User: The target is the invasion associated locus B (IalB) protein from Rhodobacterales: MKHLVIGLVWVALSGNWAEAQVSEWGTSGDWHVRIDAAVGNGCYIEKDFESGIRLAFGYLPDLEGGFISAFSADWLERPLDETGNVKFFTSEEKFAGEVEMMVRDGMPGGRAFFNNPAFALEIAKRRSLRVLGPEGGEFEVDLTGSARAIAEMERCQAAQG

The starting nanobody, numbered sequentially along its chain, is: QVQLQESGGGLVQAGGSLRLSCAASERTFKISIMGWFRQAPGREREFLAQIFWNDDDTYYAESVKDRTTISRDNAKNTVYLEMNNLNADDTGIYFCAALPVGRIAGPGDFDYWGQGTQVTVSS

Model: All structures and binding effects here are computed predictions, with no experimental measurement behind them.

User: What does p.Phe52Ile/p.Arg103Gly/p.Pro107Gln do? These binder residues, in CDR2 and CDR3, have no known contacts because the starting design cannot be placed reliably.

Model: The modelled interface deteriorates. This mutant has no reliable pose either, so contacts cannot explain why. The start remains the parent sequence.

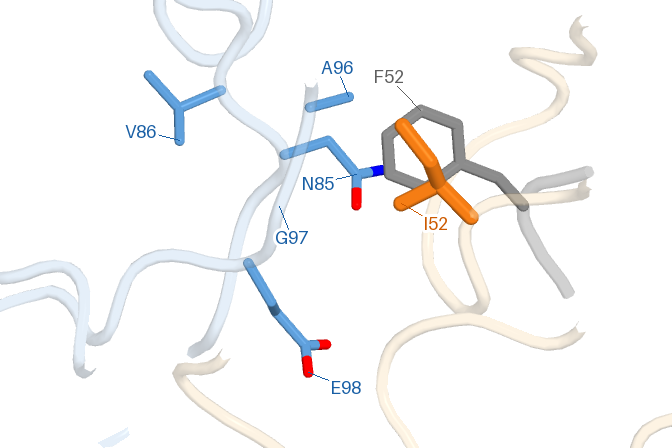
Close-up of p.Phe52Ile near target Asn85, Ala96 and Glu98, with the old side chain gray, the new one orange and target residues blue. In every panel, a dashed line is a polar contact in that particular model; the discussion ignores those that don't recur across predictions.

User: And p.Asp57Arg/p.Tyr59Arg in CDR2, with p.Asp111Asn in CDR3, again without known partners?

Model: Together they make the modelled interface deteriorate. The binder becomes considerably more positive, but with no trustworthy pose I cannot tie the result to charge.

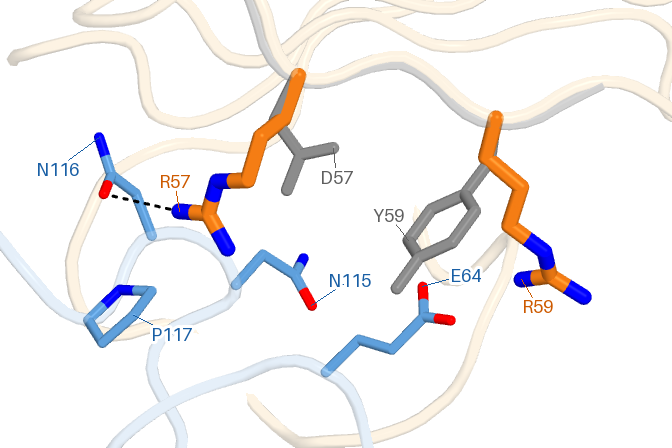
Edits p.Asp57Arg/p.Tyr59Arg with target Glu64, Asn115 and Asn116, the old binder overlaid on the new pose.

User: What about p.Ala105Leu, at a CDR3 position with no assigned contact?

Model: The modelled interface deteriorates with this larger side chain. Placement stays uncertain, leaving the cause open.

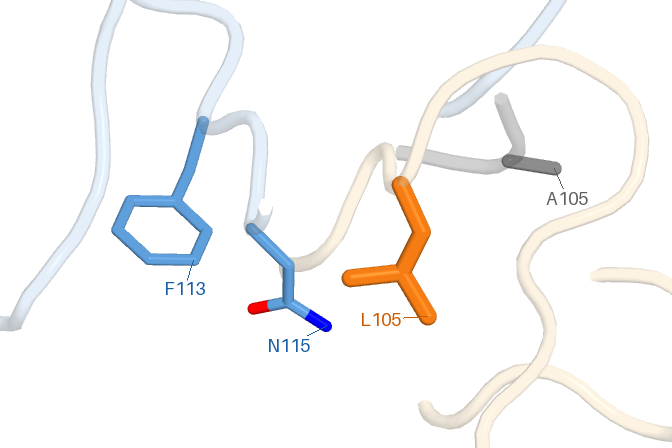
Edit p.Ala105Leu with target Phe113 and Asn115, the old binder overlaid on the new pose.

User: How does p.Ser32Ala/p.Tyr59Arg fare? Neither the CDR1 serine nor the CDR2 tyrosine has an established partner.

Model: It brings a deterioration in the modelled interface, still without a dependable pose. Both mutants carrying Arg59 fall behind, but neither isolates it.

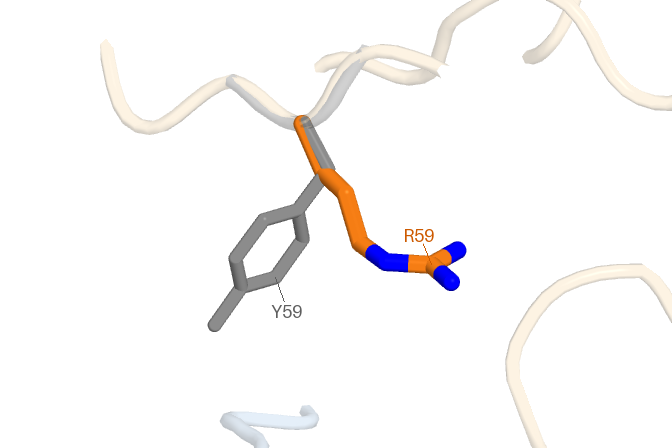
Edit p.Tyr59Arg, the old binder overlaid on the new pose, with no target residue close enough to draw.

User: And p.Tyr59Gln/p.Asp111Phe, where the old contacts are likewise unknown?

Model: Again the modelled interface deteriorates, and no convincing pose emerges to explain it. The parent sequence is still the start.

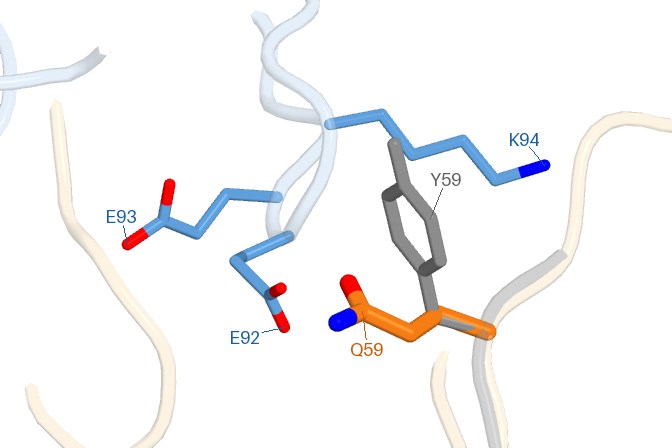
Edit p.Tyr59Gln with target Glu92, Glu93 and Lys94, the old binder overlaid on the new pose.

User: What about p.Ile33Leu in CDR1 with p.Ile104Val/p.Asp109Glu in CDR3, none with known contacts?

Model: The modelled interface improves, and this becomes the parent sequence. A confident pose appears, with binder Val104 nestled against target Phe88, Phe95, Gly97, Ala112 and Phe114, its backbone hydrogen-bonded to that of Phe113. Binder Glu109 rests on and hydrogen-bonds to target Asn116, while Leu33 grazes target Ala96. Valine may fit this hydrophobic patch better than the longer isoleucine, though the edits' contributions cannot be separated.

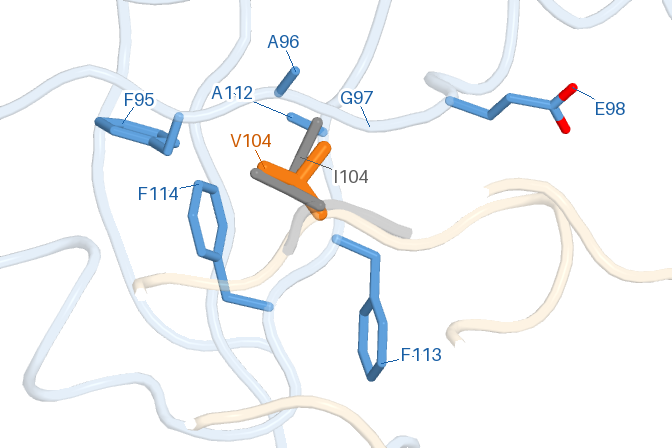
Edit p.Ile104Val with target Phe95, Gly97, Ala112 and Phe114.

User: Binder Pro107, in CDR3, lies against target Phe119. What does p.Pro107Phe do?

Model: The modelled interface deteriorates sharply, and the pose becomes unreliable. In this parent sequence, the loop may need proline's rigidity or lack room for an aromatic ring.

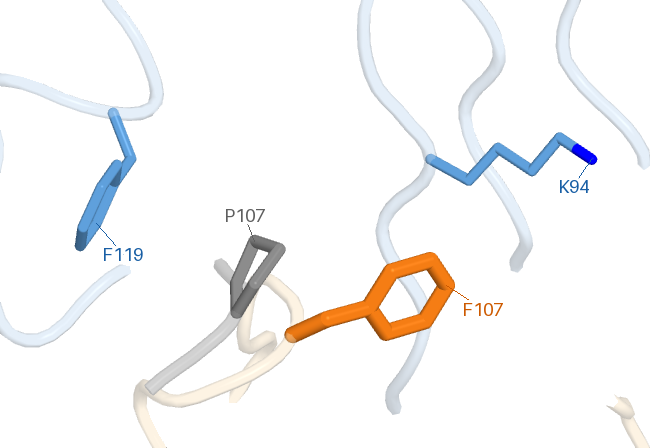
Edit p.Pro107Phe with target Lys94 and Phe119.

User: Consider p.Gly102Val/p.Arg103Gly/p.Gly106Asp in CDR3. Gly102 and Arg103 hydrogen-bond through their backbones to target Glu98, Arg103 also leans on Phe113, and Gly106 brushes Phe119.

Model: A large deterioration of the modelled interface follows, with no reliable placement. Replacing glycines restricts the backbone and removing arginine sacrifices packing, so any of these edits could disturb the loop.

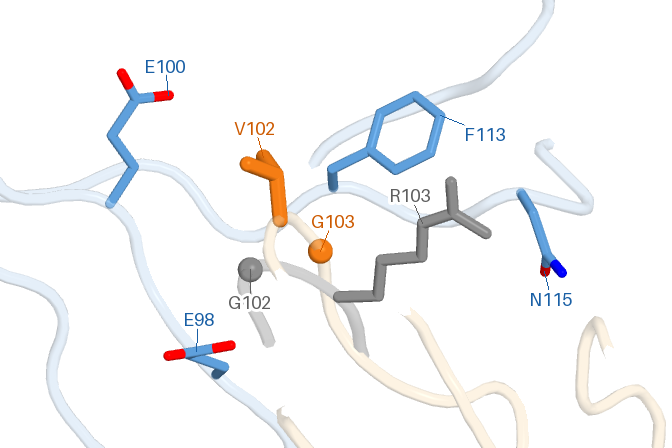
Edits p.Gly102Val/p.Arg103Gly with target Glu98, Phe113 and Asn115.

User: And p.Ser32Asp/p.Arg103Gly? Binder Ser32 sits against target Glu98, and Arg103 has those same contacts.

Model: The modelled interface deteriorates severely and loses its defined pose. Aspartate may repel target Glu98, but the missing arginine could equally be responsible.

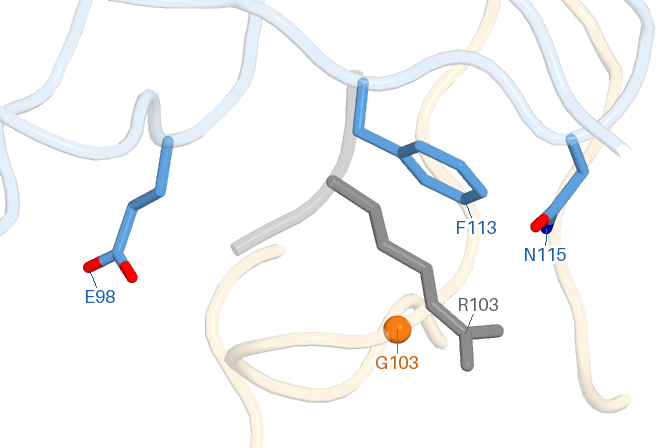
Edit p.Arg103Gly with target Glu98, Phe113 and Asn115, the mutant overlaid on the earlier pose.

User: Binder Trp53, in CDR2, makes no persistent target contact. What happens with p.Trp53Leu?

Model: This improves the modelled interface and is carried forward. Leu53 has no lasting contact either, and neighbouring Asn54 loses its hydrogen bond to target Glu98. The contacts do not explain the gain, though a smaller residue might let the loop settle differently.

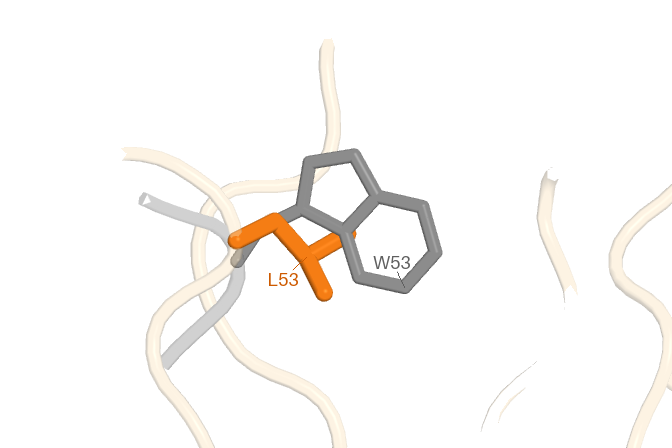
Edit p.Trp53Leu, with no target residue close enough to draw.

User: What of p.Asn54Gln/p.Glu109Tyr? Binder Asn54 hydrogen-bonds to target Asn85, while Glu109 hydrogen-bonds to Asn116 and lies against it and Phe119.

Model: The modelled interface deteriorates greatly, leaving no dependable pose. Glutamine's extra length could misplace a hydrogen bond, or tyrosine could crowd its neighbours.

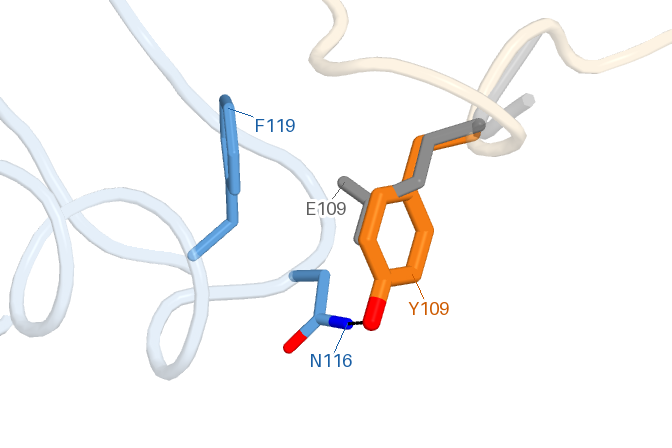
Edit p.Glu109Tyr with target Asn116 and Phe119.

User: Binder Ser32 still rests against target Glu98. How does p.Ser32Arg fare?

Model: The modelled interface improves, giving a new parent sequence. Arg32 keeps that packing and adds a salt bridge to Glu98, while binder Leu33 settles onto target Ala96. Pairing a long, positive side chain with the acid is the likely benefit.

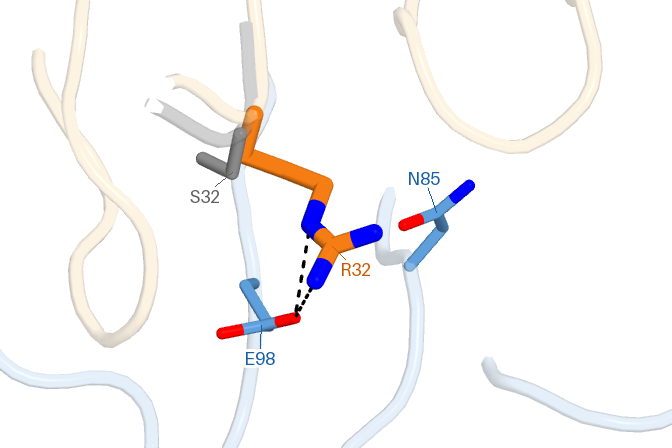
Edit p.Ser32Arg with target Asn85 and Glu98.

User: And p.Arg32Ser/p.Asp56Gly? Arg32 makes that salt bridge, while Asp56 in CDR2 has no stable target contact.

Model: The pair makes the modelled interface deteriorate. Ser32 touches target Glu98 without the bridge, binder Gly102 loses its backbone hydrogen bond to Glu98, and Gly56 finds no steady partner. Losing arginine probably matters most, though it is not isolated here.

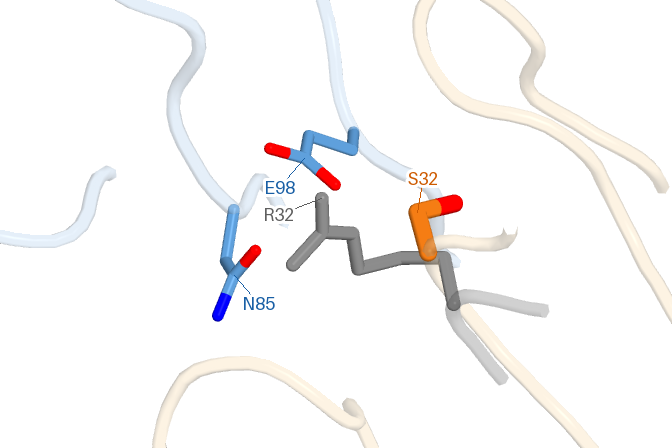
Edit p.Arg32Ser with target Asn85 and Glu98.

User: What about p.Asp56Gly/p.Pro107Phe? Binder Asp56 still lacks a partner, and Pro107 now just grazes target Lys94.

Model: The modelled interface improves, and both edits join the parent sequence. Phe107 lies against target Lys94 and Phe95 and forms a backbone hydrogen bond with Lys94, while Gly56 makes no lasting contact. Unlike proline, phenylalanine has a backbone NH to offer a strand. Since the same edit fared badly earlier, its value seems to depend on context, perhaps Gly56, Leu53 or Arg32.

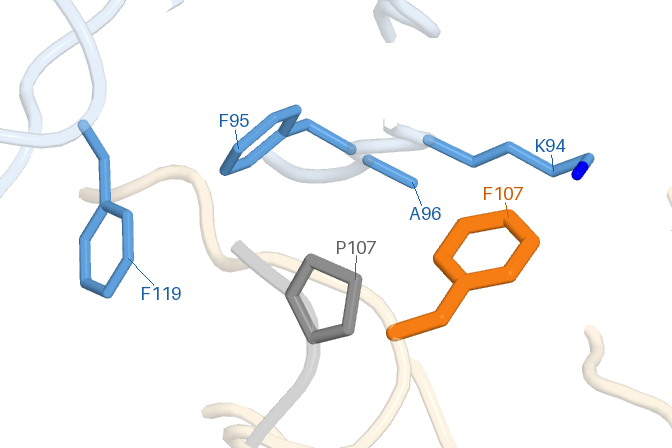
Edit p.Pro107Phe with target Lys94, Phe95, Ala96 and Phe119.

User: Binder Asp57 forms a salt bridge with target Lys87. What does p.Asp57His do?

Model: The modelled interface deteriorates steeply, and the binder can no longer be placed reliably. Histidine lacks the negative charge that probably anchors CDR2 to this lysine.

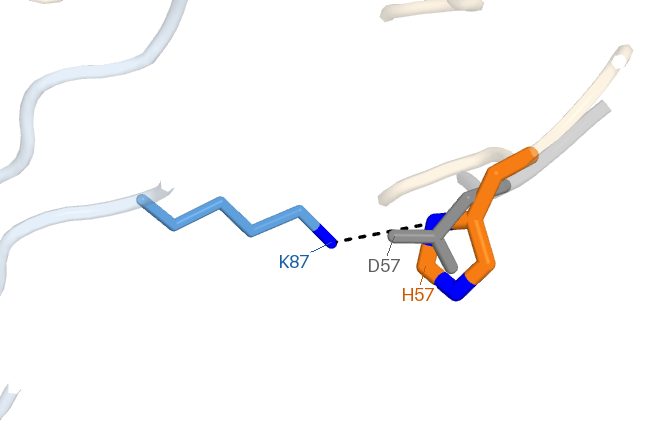
Edit p.Asp57His with target Lys87.

User: And p.Val104Phe? Binder Val104 sits among target Phe88, Phe95, Ala96, Gly97, Ala112 and Phe114, with a backbone bond to Phe113.

Model: The result is a major deterioration of the modelled interface, with no trustworthy pose. The ring is probably too large for this site, so hydrophobicity alone seems insufficient.

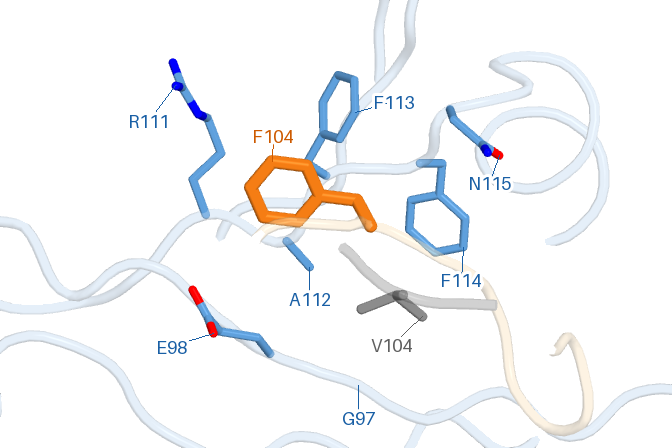
Edit p.Val104Phe with target Gly97, Ala112 and Phe114, the mutant overlaid on the earlier pose.

User: What about p.Arg32Ser alone? Besides its packing and salt bridge with target Glu98, Arg32 now hydrogen-bonds to Thr83, Asn85 and the Gly84 backbone.

Model: The modelled interface deteriorates dramatically. Ser32 holds no steady contact, apparently too short to span that network. Binder Val101 gains packing against target Glu98 and Arg103 a hydrogen bond to Asn115, but these do not compensate.

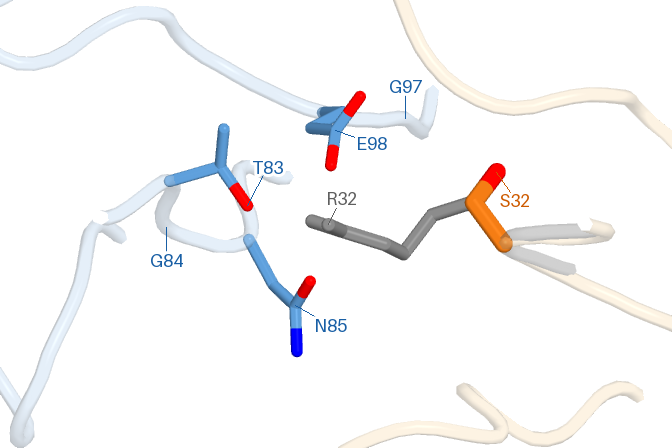
Edit p.Arg32Ser with target Thr83, Gly84, Asn85 and Glu98.

User: Binder Gly102 hydrogen-bonds through its backbone to target Glu98. How does p.Gly102Ala fare?

Model: One added methyl group makes the modelled interface deteriorate sharply, and the pose becomes uncertain. The loop may need a backbone shape or tight clearance that only glycine allows.

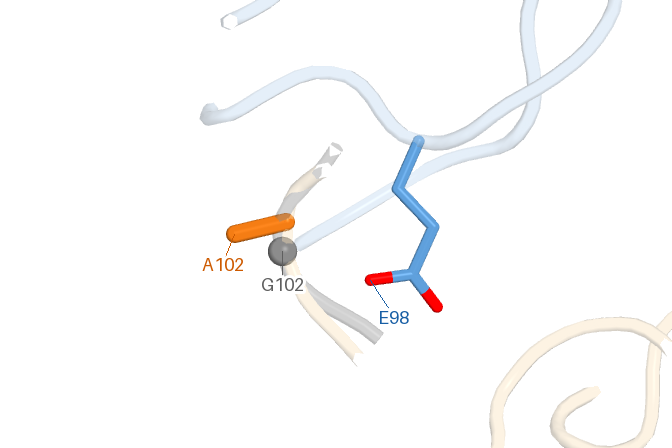
Edit p.Gly102Ala with target Glu98.

User: Which design is best overall?

Model: The one carrying p.Ser32Arg/p.Ile33Leu/p.Trp53Leu/p.Asp56Gly/p.Ile104Val/p.Pro107Phe/p.Asp109Glu, whose modelled interface is confident and far better than the start's: QVQLQESGGGLVQAGGSLRLSCAASERTFKIRLMGWFRQAPGREREFLAQIFLNDGDTYYAESVKDRTTISRDNAKNTVYLEMNNLNADDTGIYFCAALPVGRVAGFGEFDYWGQGTQVTVSS

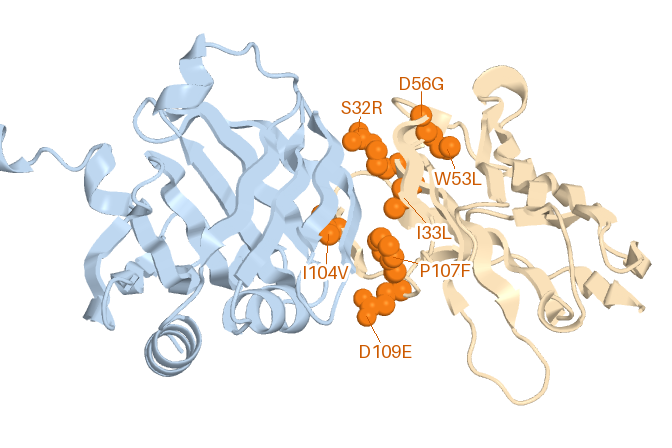
The whole final complex, with the target pale blue, the binder pale orange and side chains that differ from the start as orange spheres.

User: What does this target want from a binder?

Model: The predictions favor a CDR3 that runs along the target strand from Lys94 to Glu98, hydrogen-bonding through the backbone at binder positions 102, 103, 105 and 107. They favor glycine at 102 and a compact hydrophobic valine at 104, among the target's phenylalanines. Binder Arg103 packs against target Phe113 and Asn115, and Glu109 against Phe119, though neither position is changed alone. Phenylalanine suits 107 only in the later sequence context.

Around this core, they favor complementary charges: binder Arg32 for target Glu98 and its polar neighbours, and binder Asp57 for target Lys87. In CDR2, Asn54 and Asp55 hydrogen-bond to target Asn85, Phe52 covers Asn85, Lys87 and Gly97, and Tyr59 meets Phe89 and Lys94. Leucine is preferred to tryptophan at 53, despite making no steady contact.

The predictions argue against adding a side chain at 102, placing an aromatic ring at 104, shortening Arg32 or giving up the acid at 57.